# Designing a minibinder against a DNA-packaging protein

The target was a DNA-packaging protein from the Terrabacteria group, possibly a single domain of it.

Target sequence: MKQATTTSKPYLNRKEIAKYFGVAESTISYWASLGMPVAVIDGRKLYGKQSITNWLKSHEMPSQRQNKKPVTMGVVKD

Starting binder sequence: MSEEDAENEELIRVISRLLDNFSKNLGNVDDPETLKKILSMADGLEAIAANFMKKNPKFKPAYETLLRRARRLKREVEKKLAEAEDDDD

Here is the predicted structure of the unmutated complex.
Amino acid sequence: MKQATTTSKPYLNRKEIAKYFGVAESTISYWASLGMPVAVIDGRKLYGKQSITNWLKSHEMPSQRQNKKPVTMGVVKD
Amino acid sequence: MSEEDAENEELIRVISRLLDNFSKNLGNVDDPETLKKILSMADGLEAIAANFMKKNPKFKPAYETLLRRARRLKREVEKKLAEAEDDDD
């Protein structure tokens, strides 16, 4: 069965999700090793478009937990 | 707004926030392992922006901006990595 749109499935296999985002399959595997969420359904690994988008968002680095370094006094060029 | 439009707007927002966050925090990151992770993330974000720019002409200017920002971030991280590795001997 062929699907004409990329939005027809919320969950995709590794090859499909790599194609959806336009990244190499090895990038998907590497991100999975960093903690990218992977659903396991019937023993198969599936990758959610939305859950991976949320995981990318969650990679925002928090402010440094220690305030030893000045944060704002760098030289800023326009 | 179509479902595709909403999908693109969310991706643009997420990529933009990540790139901004990584750029703001890069000055505080000296650990080579963390720098390599940021580099990998920036490389993936570049690829995503390039891919969706081609697929979605309506959003091309936004993705072009993100693509350029991702490339700039990658070069900045690579420079810091080179500097960090320069003094390990």

All structures and binding changes described here were predicted by computation, and none was observed in an experiment.

Trial 1. With E10S+L11I+I48A present, the binder's predicted hold on the target loosened sharply. In the starting design, the binder's Glu10 in helix 1 hydrogen-bonded to target Gln50 and rested on Thr53, its Leu11 only grazed the target, and its Ile48 in helix 2 packed against target Phe21. The mutant could not be placed reliably on the target. Shortening Glu10 and Ile48 may have removed useful contacts, but the mutations could not be judged separately, and all were dropped.

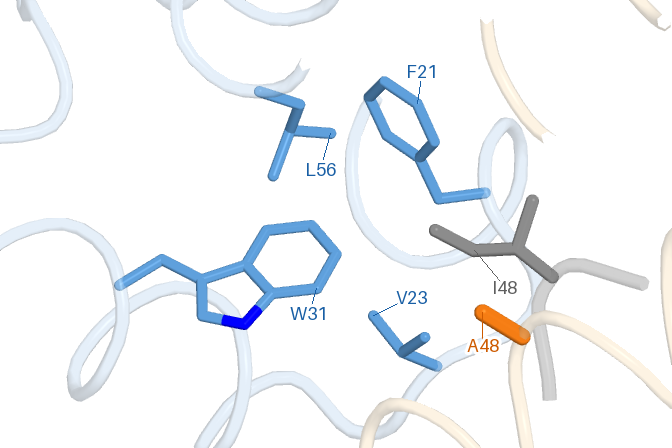
The I48A site near target Phe21, Val23, Trp31 and Leu56, with the old side chain in gray, the new one in orange and target residues in blue. The close-ups each come from a single predicted structure, whose polar contacts are dashed; only those that persist from model to model count as bonds in the text.

Trial 2. The model's output for I48F was greatly impaired binding. The binder's Ile48 had lain against target Phe21, and with phenylalanine there no dependable complex emerged. Both side chains are hydrophobic, so the site probably selects for shape, with little room for a rigid ring. Ile48 stayed.

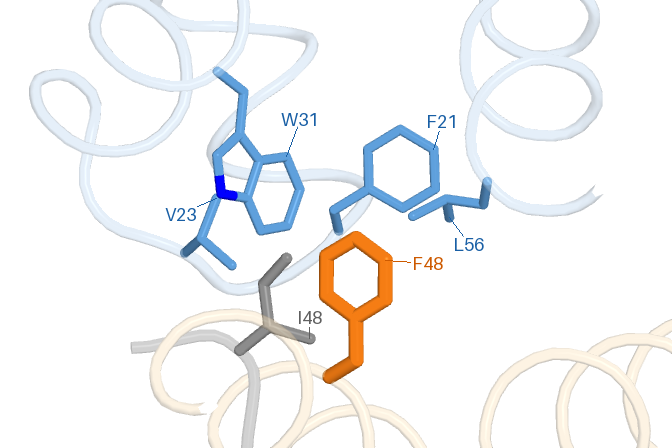
I48F with target Phe21, Val23, Trp31 and Leu56.

Trial 3. The A47T variant was predicted to bind about as well as the best design so far, still the starting one. In helix 2, threonine touched target Val23 just as alanine had, while the binder's Met41 lost contact with target Trp55. The slightly larger side chain seemed to fit without finding a new partner, and it was not adopted.

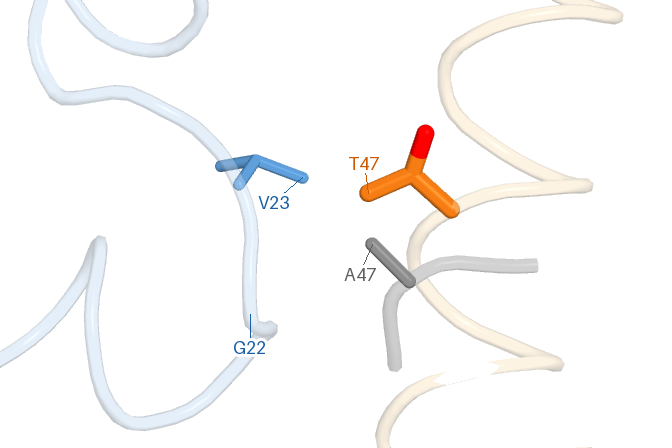
A47T with target Gly22 and Val23.

Trial 4. D30S was expected to leave affinity for the target essentially intact. Neither aspartate nor serine at this binder loop position made lasting contact with the target, which probably explains the tolerance. Elsewhere, the binder's Ile48 reached target Trp31 and its Val29 left target Met61. The mutation was not kept.

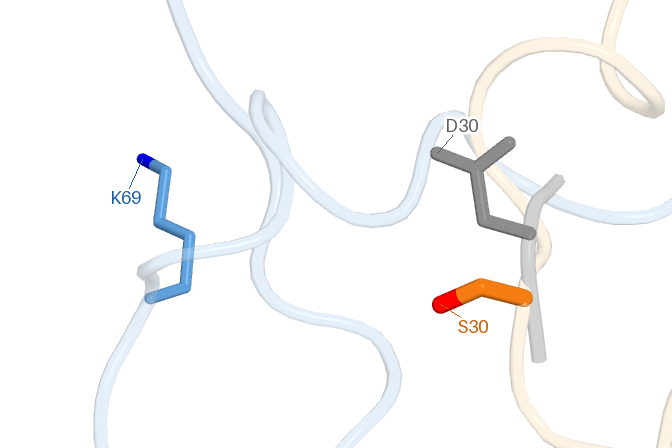
D30S with target Lys69.

Trial 5. With F52W in place, the binder's modelled grip stayed about the same. Phe52 in helix 2 had packed against target Tyr20 and Phe21. Tryptophan still lay against Tyr20 and hydrogen-bonded to the backbone of both residues, but the binder's Asn51 lost its bond to the Tyr20 backbone. Gains and losses may have cancelled, and Phe52 remained.

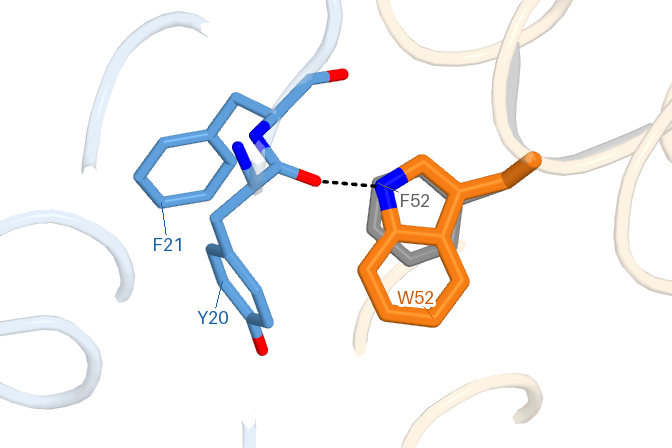
F52W with target Tyr20 and Phe21.

Trial 6. For V14Q+L18F+F22Q, the model reported largely unaltered binding. Along helix 1, Gln14 added target Thr53 to valine's contacts with Leu56 and Lys57. Phe18 kept Leu56 but lost His59 and Glu60, and Gln22 gave up phenylalanine's packing on His59 and Met61. The binder shifted, trading a salt bridge between its Arg17 and target Glu60 for one between its Glu10 and target Lys57. This repositioning may have offset the lost packing. None of the mutations was retained.

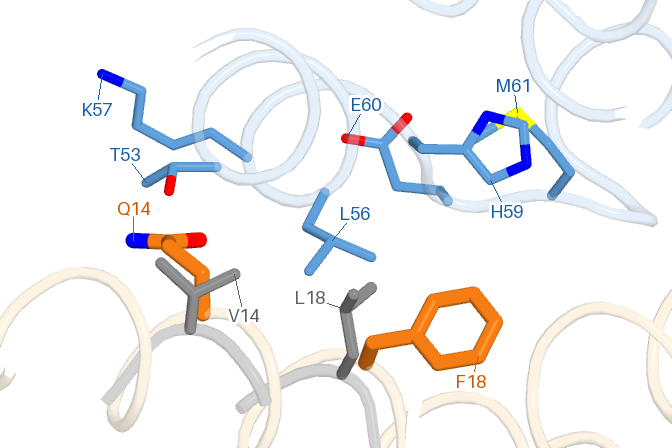
L18F and V14Q with target Thr53, Leu56, Lys57, His59, Glu60 and Met61.

Trial 7. The G44I variant was a far stronger predicted binder than the best design so far. Gly44 in helix 2, lacking a side chain, had hardly reached the target, whereas isoleucine packed against target Trp31 and Trp55. The binder's Leu45 also met target Leu56, and its Glu7 formed a salt bridge with target Lys49, although binder residues 37, 40 and 41 lost some packing. Filling the space beside the tryptophans with a hydrophobic group likely drove the gain, and isoleucine also suits a helix better than glycine. G44I was carried forward.

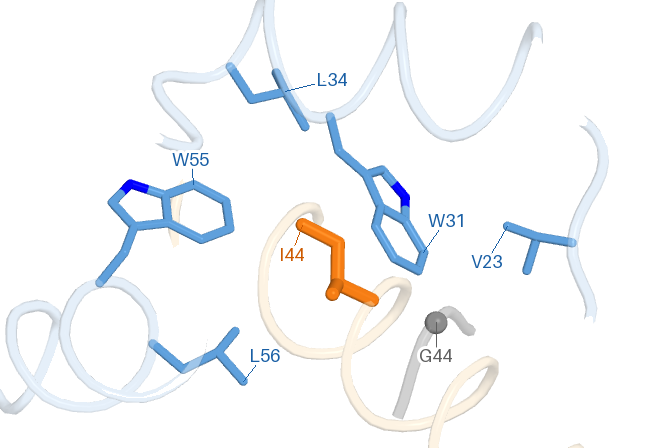
G44I with target Val23, Trp31, Leu34, Trp55 and Leu56.

Trial 8. E7A+E10S+A47Y was expected to lower affinity drastically. The mutations removed the binder glutamates that paired with target Lys49 and Gln50, and put a large ring at position 47, where alanine had only brushed target Val23 and Trp31. The model found no convincing binding arrangement. Lost polar contacts, crowding or both could have been responsible. E10S had also been part of trial 1, but was never tested alone. The set was discarded.

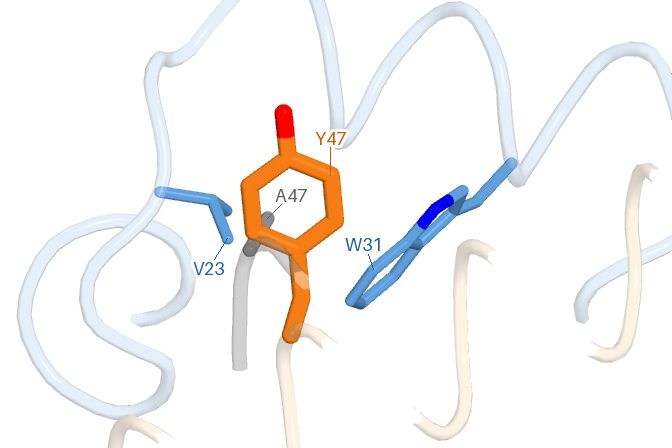
A47Y with target Val23 and Trp31.

Trial 9. Once I38V+I48K was introduced, the binder's predicted hold became much looser. In helix 2, Ile38 had packed against target Met61 and Ile48 against target Phe21, and the mutant had no trustworthy placement. A charged lysine beside that aromatic ring was a plausible cause, in keeping with the earlier sensitivity of position 48, though the shorter valine may have contributed. Both isoleucines stayed.

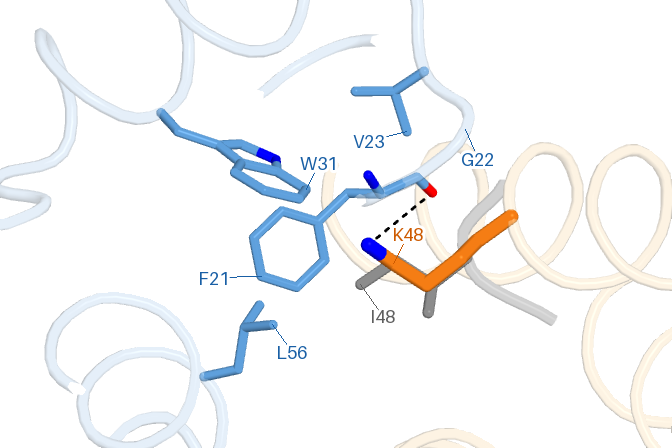
I48K with target Phe21, Gly22, Val23, Trp31 and Leu56.

Trial 10. The computed result for N21V was impaired binding. The binder's Asn21 in helix 1 had packed against target Glu60 and Met61 and hydrogen-bonded to the Met61 backbone. Valine, whose side chain cannot form that bond, only skimmed Glu60, and the binder's Phe22, Asn25 and Ile38 all lost Met61. Asparagine therefore seemed to hold this target loop where its neighbors could reach it, and it was kept.

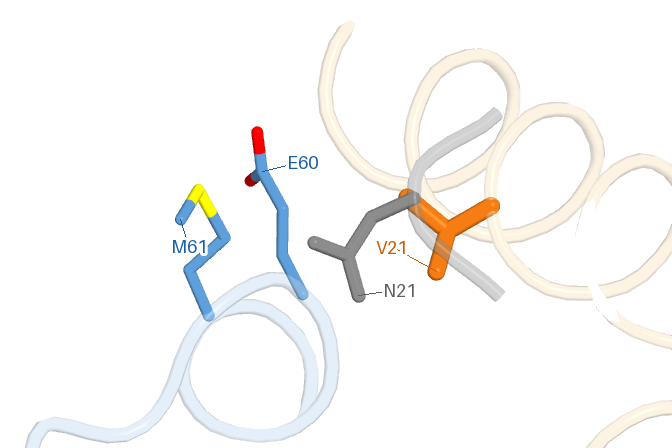
N21V with target Glu60 and Met61.

Trial 11. The N28R+D89Q variant was modelled as a stronger binder than the best design so far. At the end of helix 1, Asn28 had scarcely touched target Gln64. The longer arginine hydrogen-bonded to the backbone of target Pro62 and lay against Val71. Binder position 89 had no persistent contact before or after. The contacts pointed toward arginine, although neither mutation was tested alone. Both were carried forward.

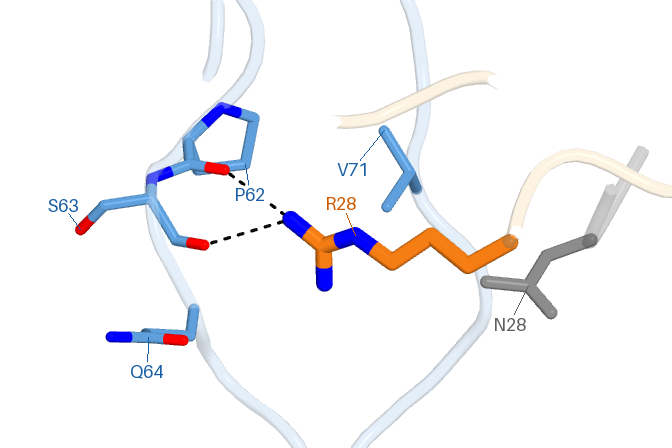
N28R with target Pro62, Ser63, Gln64 and Val71.

Trial 12. I38L was expected to leave affinity roughly where it was. Leucine preserved the binder's packing on target Met61 and added Met73, while the binder's Leu18 lost target His59. A flexible methionine can probably accommodate either of these similarly sized hydrophobic side chains. Ile38 remained.

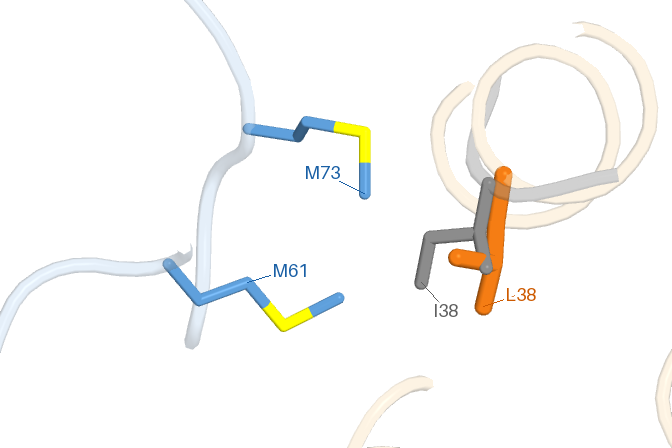
I38L with target Met61 and Met73.

Trial 13. With N21F+F22I present, the modelled grip on the target weakened severely. The binder lost the asparagine that bonded to the target's Met61 backbone and the ring that packed against His59 and Met61, and no reliable complex was found. Losing Asn21 fitted the lesson of trial 10, but the share due to F22I was unknown. Neither mutation was adopted.

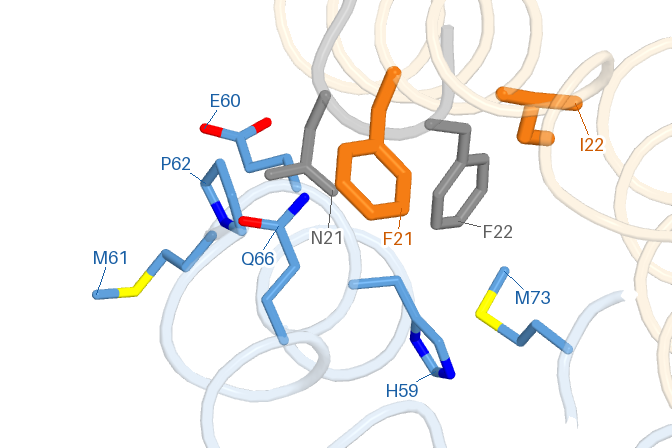
N21F and F22I with target His59, Glu60, Met61, Pro62, Gln66 and Met73.

Trial 14. The model's output for I38Q was heavily impaired binding. Unlike isoleucine, glutamine made no stable contact with target Met61. The binder's Asn21 and Asn25 also lost that residue, with Asn21 bonding to the target's Glu60 backbone instead. Since leucine had been tolerated, position 38 appeared to need a hydrophobic side chain to keep Met61 seated. The mutation was dropped.

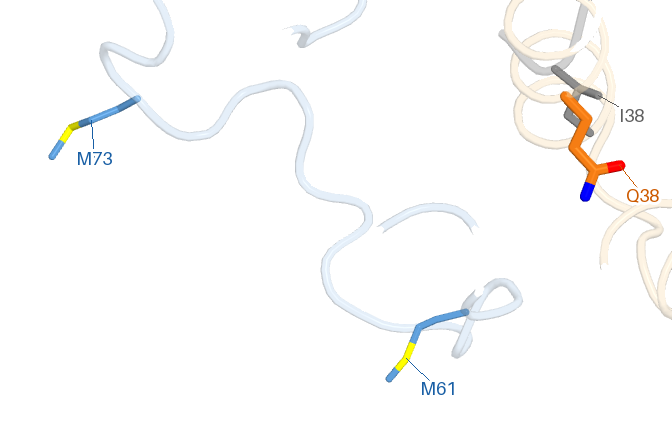
I38Q with target Met61 and Met73.

Trial 15. The F52Y variant was a much weaker predicted binder than the best design so far. Tyrosine kept phenylalanine's packing on target Tyr20 and added a hydrogen bond to its backbone, while the binder's distant Glu10 lost its bond to target Gln50. These contacts did not explain so large a drop, particularly as tryptophan had been tolerated in the starting design. Phe52 stayed.

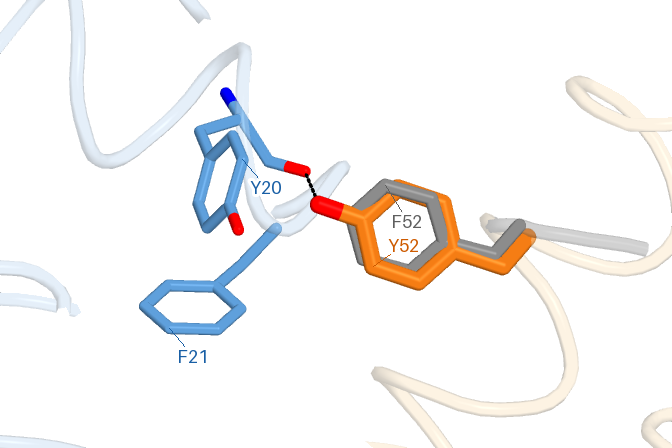
F52Y with target Tyr20 and Phe21.

Trial 16. F22Y+R28Q+N51E was expected to lower affinity. The binder's Tyr22 kept target Met61 and bonded to the His59 backbone, but Gln28 lost arginine's contacts with target Pro62 and Val71. Glu51 still touched target Phe21 and Gly22, yet lacked asparagine's bonds to the Tyr20 and Phe21 backbone. A charged glutamate cannot donate hydrogen bonds as an amide does, which may have mattered alongside the loss of arginine. The set was not kept.

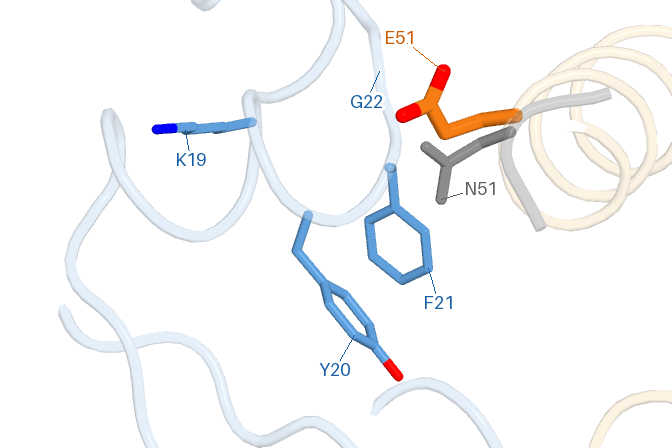
N51E with target Lys19, Tyr20, Phe21 and Gly22.

Trial 17. With M41I+A47T+D87A in place, the binder's predicted hold tightened. In helix 2, Ile41 kept methionine's contact with target His59 and added Trp55, while Thr47 packed against target Trp31, which alanine had only grazed. Position 87 in helix 3 stayed clear of the target. The binder's Asn51 exchanged its backbone bond to target Tyr20 for one to Gly22. Fuller packing around the tryptophans was a likely reason, but no single mutation could be credited, and A47T alone had been neutral before Ile44 was present. All were carried forward.

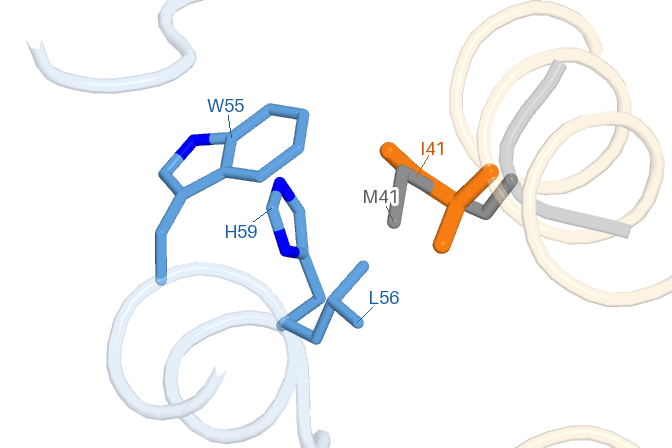
M41I with target Trp55, Leu56 and His59.

The best design overall came from trial 17 and carried N28R+M41I+G44I+A47T+D87A+D89Q. It was predicted to bind far better than the starting design, with a confidently modelled interface.

Final binder sequence: MSEEDAENEELIRVISRLLDNFSKNLGRVDDPETLKKILSIADILETIAANFMKKNPKFKPAYETLLRRARRLKREVEKKLAEAEDADQ

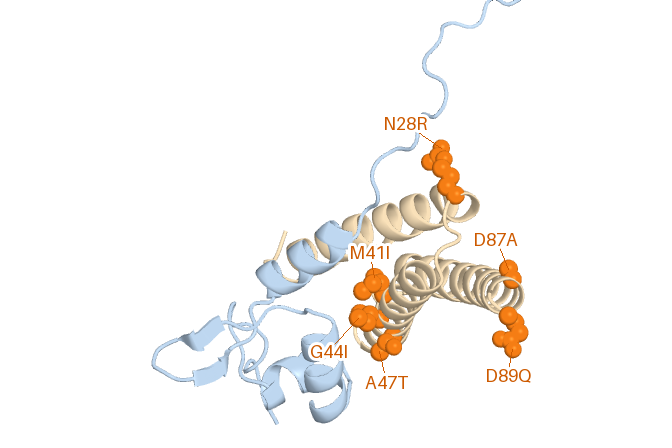
The whole final complex, with the target in pale blue, the binder in pale orange and the side chains that differ from the start as orange spheres.

For this target, the predictions favored aliphatic packing from binder helix 2 against the target's aromatic residues. Ile44 against target Trp31 and Trp55 gave the clearest gain, and it was flanked by Ile41 and Thr47. Position 48 did best with isoleucine against target Phe21, and position 52 with phenylalanine against target Tyr20, where tryptophan was also tolerated. Around target Met61, the model preferred isoleucine or leucine at binder position 38 and a backbone-bonding asparagine at 21.

The favored design also kept Asn51 against the target backbone, Glu7 and Glu10 facing target Lys49 and Gln50, and a long Arg28, which finally rested on target Gln64. Evidence for these came only from combined mutations. The predictions argued against glycine at 44, glutamine at 38, valine at 21, phenylalanine at 48 and tyrosine at 52, and less certainly against a tiny or charged side chain at 48.